# Editing a nanobody against an archaeal LysR family regulator

The target was an archaeal LysR family transcriptional regulator, possibly a single domain of it.

Target sequence: MKLKPKFKLWLEMDGKPIIGEGKADLLMEIYETGSLSAAARNLNISYRHAHEMVSELNERCGMEIIATEVGGASGGGTRLTKKGRKLVESYLAMKDGLENWLESQTI

Starting nanobody, numbered sequentially: EVKLVESGGGLVQPGGSLRLSCAASGSISGFPLMGWYRQTPGKQRDLVADITRLRLTEYGDSVKGRFTISRDNTKNTVYLQMNSLKPEDTAVYYCYGEDESGNDYWGQGTQVTVSS

Predicted complex (target, then binder):
């Protein structure tokens, strides 16, 4: 029997969940596309659900992790702030570290 | 002591290209965030581009599509490839680093001049 360990990772602040795999995936799609609606489509979630995730993330962090831009050549858009890029990077770095450690383990 | 050392500036014709490099010396763990700012006389420094250790990037609006930032984490070095240069890109370009504690580090700057 060959078993492969798995894990679930989320980060908390003051006992409140901030970011797990779902929100990290959303942040990466916003980074890649510049659009909340495109990010929602790529993740197969409703726009309303994606918007709620963004709002919750900004509220729980007490700062803008995601910002909406008005106007410009293509109209408005959505992007990660500097704090948002740092947050998703922290999550991904921890996830990568845990995956590497698990690969070195034998069950 | 941490030092940021820029290279690659100079004089180039409109439509030309330059590649800037900045090496961080004296840093054991490197910088989680590195980047480039630029300044013209009488104006504040503006973000050109920055990049995280996992290569999440941000660009100033005026350089998107023309400039590309990259980094070599093993050398603690950040690069800026500047293509399709315009006279408006003429400025002093400063290397920027932010350490784990959020302290800012700046290079001494390198002049880029885009002129016929």

The target site centred on a helix bearing Lys82, Lys83, Arg85, Lys86 and Glu89, flanked by Met28, Tyr31 and Arg79. All structures and binding effects were computed, and however plausible, none was measured. Each candidate was built on and compared with the incumbent, the best design so far.

## P32A+E98N

Binder Pro32 in CDR1 had no stable contact, while Glu98 in CDR3 formed salt bridges with target Lys82 and Lys86. P32A+E98N lowered predicted binding relative to the starting design. No reliable pose emerged. Losing the charge may have been costly in this background, but the edits were not separated.

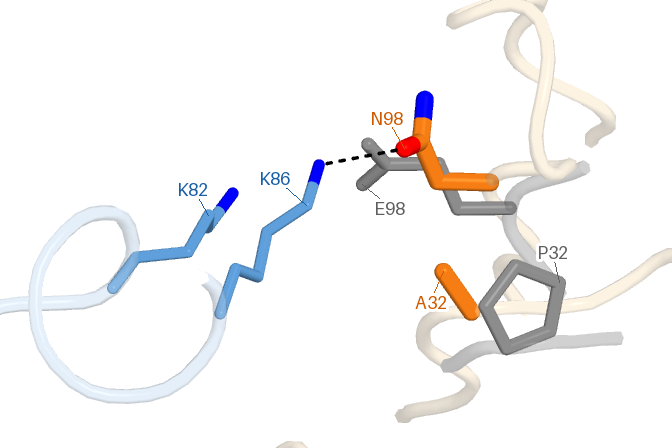
P32A+E98N near target Lys82 and Lys86, with old side chains gray, new ones orange and target residues blue. In every panel, a dashed line is a polar contact in that particular model; the text goes by what most predictions agree on, which may be fewer bonds.

## D50E+L56I

In CDR2, binder Asp50 paired with target Arg85, and Leu56 nestled against Met28, Tyr31 and Arg85. In the D50E+L56I variant, predicted recognition was poorer than in the incumbent. Its pose was uncertain. Although charge and hydrophobicity were preserved, a longer acid or a β-branched side chain may have fitted badly.

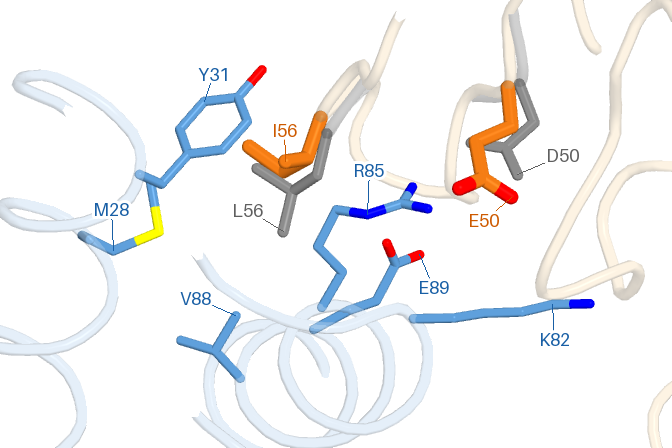
D50E+L56I laid onto the incumbent's pose, near target Met28, Tyr31 and Arg85.

## E58M+E98N

Binder Glu58 in CDR2 formed a salt bridge with target Arg79, as Glu98 did with Lys82 and Lys86. With E58M+E98N, the modelled complex seemed more loosely bound. The candidate could not be placed reliably, perhaps because it offered less negative charge to a basic surface.

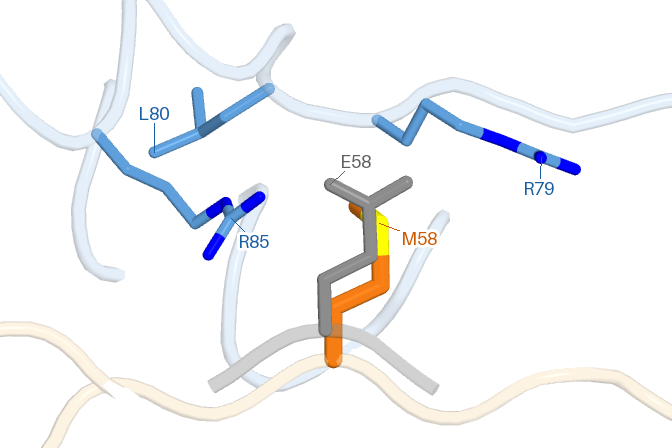
E58M near target Arg79, Leu80 and Arg85.

## L33N+L54I

Binder Leu33 in CDR1 rested on target Lys82. Leu54 in CDR2 lay against Glu89 and Leu92, with a backbone hydrogen bond to Glu89. When L33N+L54I was introduced, predicted binding weakened. The pose was unresolved, and either edit could have disturbed nonpolar packing.

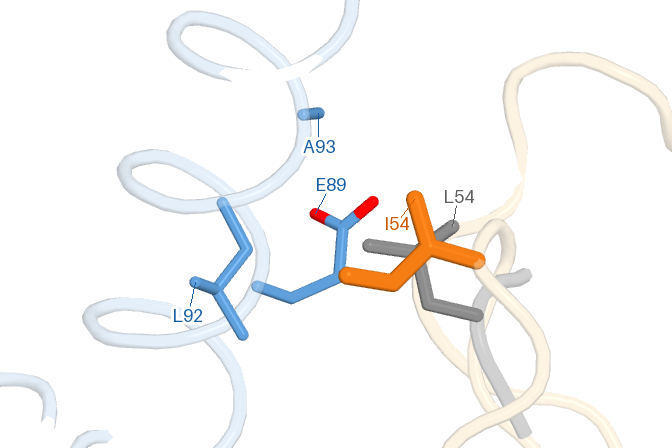
L54I near target Glu89, Leu92 and Ala93.

## P32A+I51T

Neither binder Pro32 nor Ile51 in CDR2 touched the target consistently. Variant P32A+I51T had higher predicted affinity and became the incumbent. Ala32 grazed target Lys86 and Thr51 grazed Arg85, while binder Thr57 lost its side-chain hydrogen bond to Tyr31. These contacts did not explain the gain, and neither edit could be credited alone.

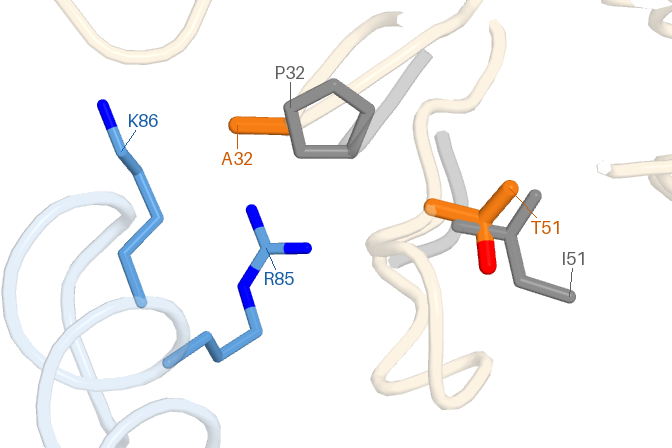
P32A+I51T near target Arg85 and Lys86.

## R55H+L56Q

Binder Arg55 in CDR2 only brushed target Tyr31 and Glu89, whereas Leu56 sat against Met28, Tyr31 and Arg85. R55H+L56Q sent predicted binding far below the incumbent's. No dependable pose remained. A polar amide probably suited the leucine's nonpolar niche poorly, though His55 may have contributed.

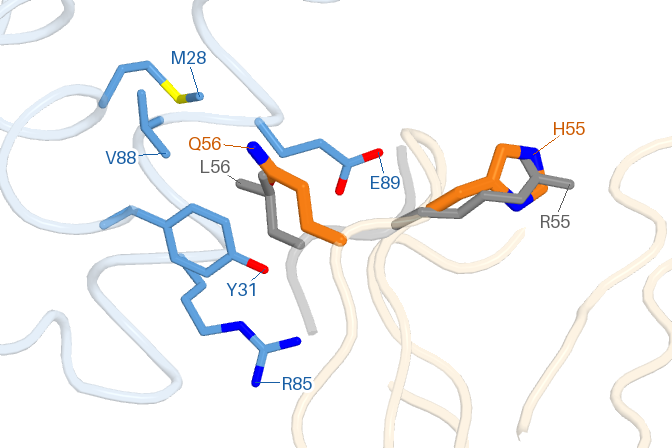
R55H+L56Q near target Met28, Tyr31, Arg85 and Glu89.

## T51N+Y96F

Binder Thr51 lightly touched target Arg85, and Tyr96 in CDR3 lightly touched Lys82. In the T51N+Y96F variant, predicted recognition was poorer. Asn51 still grazed Arg85 and binder Thr52 gained packing there, but Phe96 had no lasting contact. The missing tyrosine hydroxyl may have mattered, although this was not isolated.

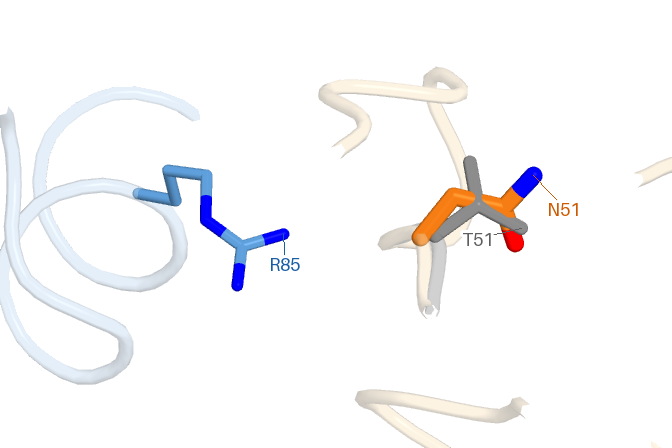
T51N near target Arg85.

## D50I

Binder Asp50 held a salt bridge with target Arg85. With D50I, the modelled complex seemed far more loosely bound. No reliable pose was found. Isoleucine cannot pair with arginine, and together with the earlier glutamate candidate, this suggested a need for a short acid.

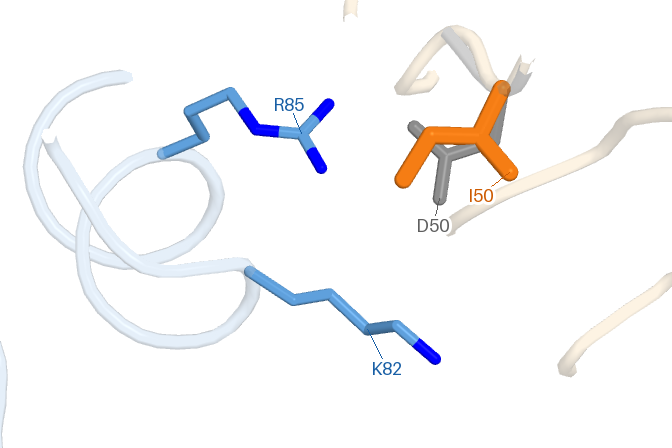
D50I laid onto the incumbent's pose, near target Lys82 and Arg85.

## G102D

Binder Gly102 in CDR3 had no persistent target contact. When G102D was introduced, predicted binding improved, and the candidate became the incumbent. Asp102 formed salt bridges with target Lys83 and Lys86, and binder Glu98 gained packing on Lys82. The added carboxylate probably helped by extending charge pairing along the lysine cluster.

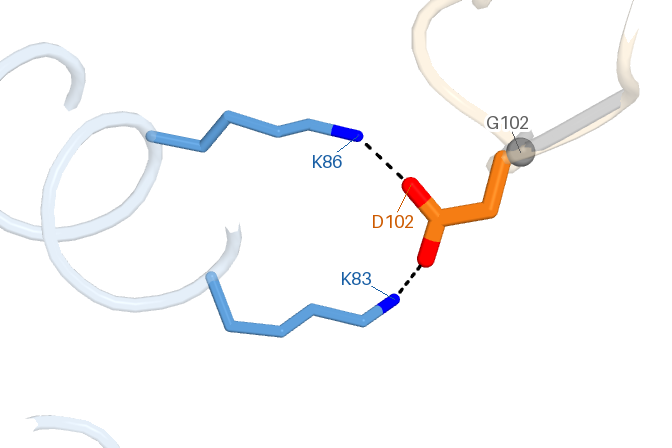
G102D near target Lys83 and Lys86.

## L56E

Binder Leu56 packed against target Met28, Tyr31 and Arg85, and its backbone hydrogen-bonded to Arg85. Variant L56E had much lower predicted affinity than the incumbent. Its pose was uncertain. Despite the nearby arginine, this position apparently needed leucine's nonpolar shape, consistent with the isoleucine and glutamine candidates.

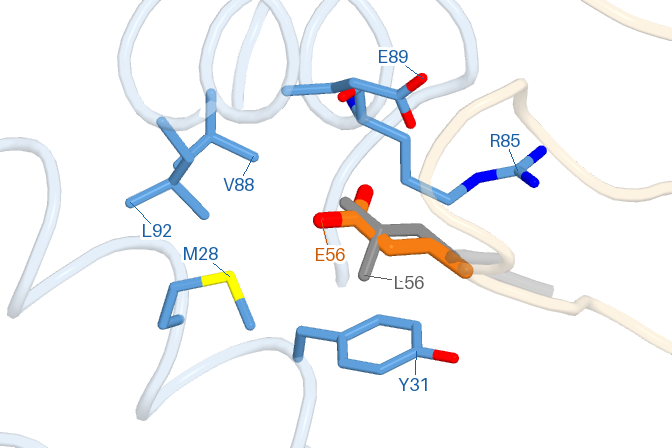
L56E laid onto the incumbent's pose, near target Met28, Tyr31 and Arg85.

## E100Q

Binder Glu100 in CDR3 made no regular contact with the target. E100Q left predicted binding flat and was not retained. Gln100 also stayed clear, suggesting that a charge without a partner contributed little.

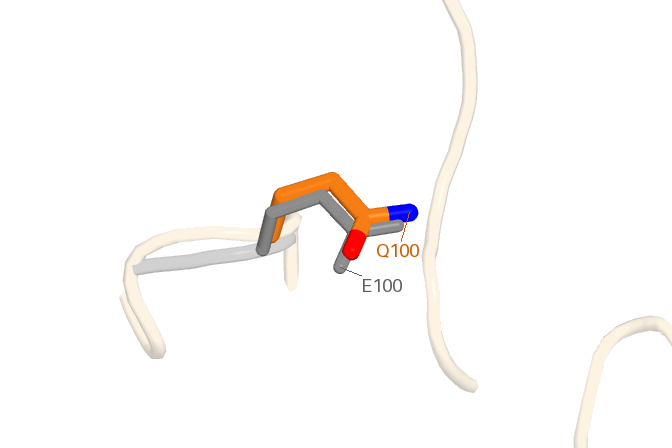
E100Q, with no target residue close enough to be drawn.

## L33I

Binder Leu33 leaned on target Lys82. In the L33I variant, predicted recognition about equalled that of the incumbent, which stayed in place. Ile33 reached both Lys82 and Lys86, but binder Glu98 lost its packing on Lys82, so the changes may have cancelled.

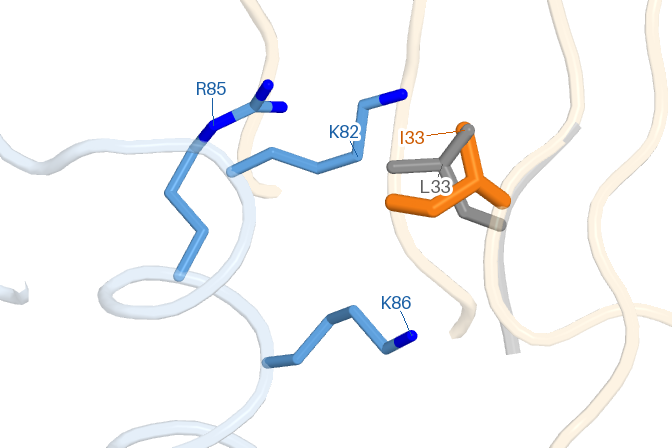
L33I near target Lys82, Arg85 and Lys86.

## L33I+E98N

Binder Leu33 and Glu98 both lay against target Lys82, and Glu98 formed salt bridges with Lys82 and Lys86. With L33I+E98N, the modelled complex seemed more tightly bound, making this candidate the incumbent. Ile33 packed on both lysines and Asn98 hydrogen-bonded to Lys86. Elsewhere on the binder, Ala32 settled against Lys86, framework Tyr37 hydrogen-bonded to Lys82, and Glu58 packed on Arg85.

Because L33I alone was neutral, the gain appeared to require E98N, which had featured in weaker candidates earlier. Asp102 now supplied charge near Lys86, possibly freeing position 98 for a smaller, neutral group.

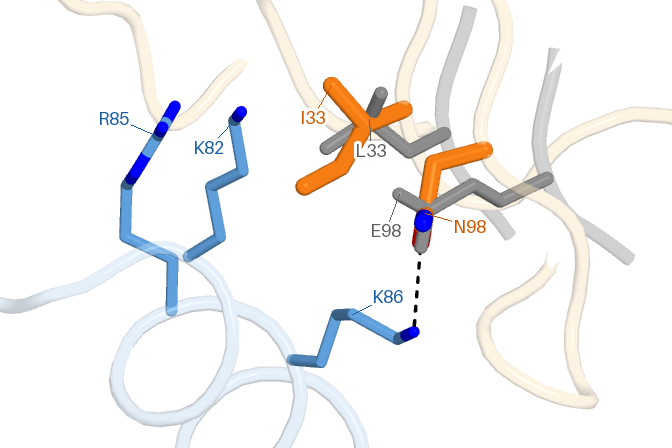
L33I+E98N near target Lys82, Arg85 and Lys86.

## L54I+T57S

In CDR2, binder Leu54 rested on target Glu89, and the backbones of Leu54 and Thr57 hydrogen-bonded to Glu89 and Tyr31, respectively. When L54I+T57S was introduced, predicted binding weakened. These contacts all persisted and so did not explain the decline.

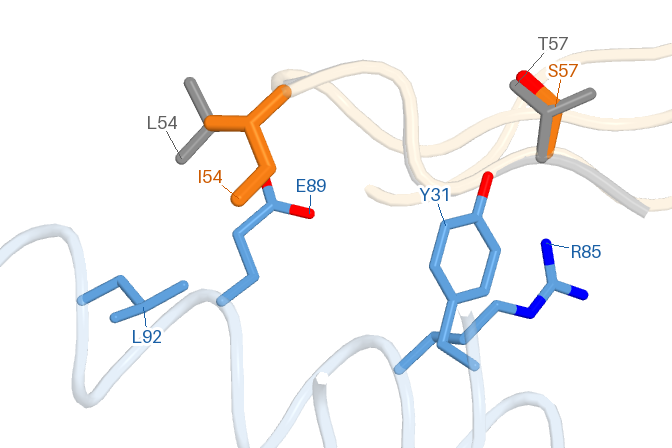
L54I+T57S near target Tyr31, Arg85, Glu89 and Leu92.

## D50W+E58W

Binder Asp50 formed a salt bridge with target Arg85, and Glu58 lay against the same arginine. Variant D50W+E58W had far lower predicted affinity. It yielded no trustworthy pose. The tryptophans removed negative charge and probably crowded the arginine, in keeping with the other edits at position 50.

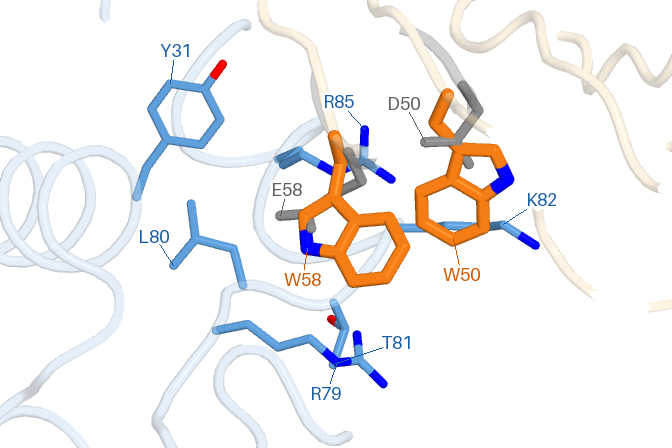
D50W+E58W laid onto the incumbent's pose, near target Arg79, Lys82 and Arg85.

## T51I+D102N

Binder Thr51 skimmed target Arg85, while Asp102 paired with Lys83 and Lys86. T51I+D102N brought predicted binding sharply down. Ile51 had no stable contact, and Asn102 only brushed the lysines. Binder Glu58 and Tyr96 also lost their packing on Arg85 and Lys82, respectively. Losing the salt bridges was a likely cause, although reverting position 51 may have added to it.

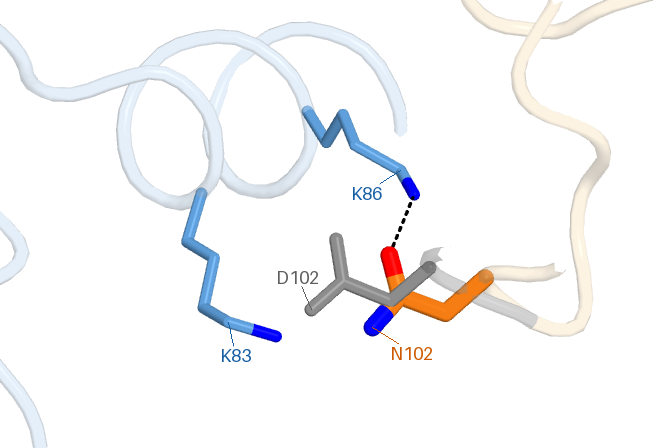
D102N near target Lys83 and Lys86.

## Final design

The best design came from the L33I+E98N candidate and carried P32A+L33I+I51T+E98N+G102D. It was predicted to bind far better than the starting nanobody, with moderate confidence in the modelled interface.

Final sequence: EVKLVESGGGLVQPGGSLRLSCAASGSISGFAIMGWYRQTPGKQRDLVADTTRLRLTEYGDSVKGRFTISRDNTKNTVYLQMNSLKPEDTAVYYCYGNDESDNDYWGQGTQVTVSS

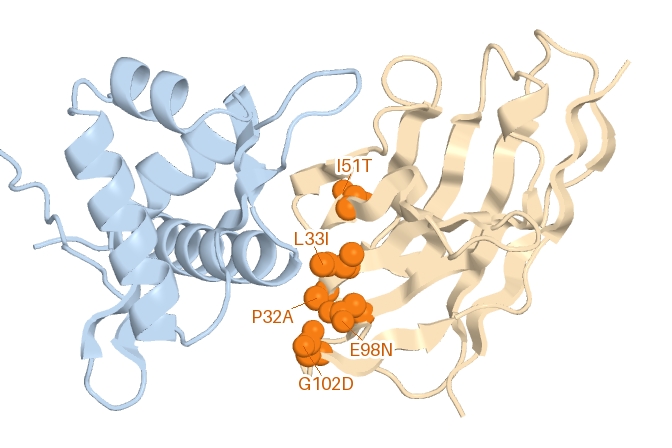
The final complex, with the target pale blue, the binder pale orange and side chains that differ from the start as orange spheres.

## What the predictions favored

The predictions favored short acids placed directly against the target's basic helix: binder Asp50 at Arg85, and Asp102 at Lys83 and Lys86. They also favored nonpolar packing, with binder Leu56 against Met28, Tyr31 and Arg85, and leucine or isoleucine at position 33 against Lys82. With Asp102 and Ile33 present, neutral Asn98 was preferred to glutamate. Ala32 and Thr51 were favored as a pair, and binder residues 52 to 54 held target Glu89 through hydrogen bonds, mostly from the backbone.

The clearest things to avoid were hydrophobic replacements for Asp50 and polar or charged replacements for Leu56. Candidates that neutralized Asp102 or made conservative CDR2 swaps also fared worse, though always with a second edit present. Negative charge was favored only where it had a well-placed partner.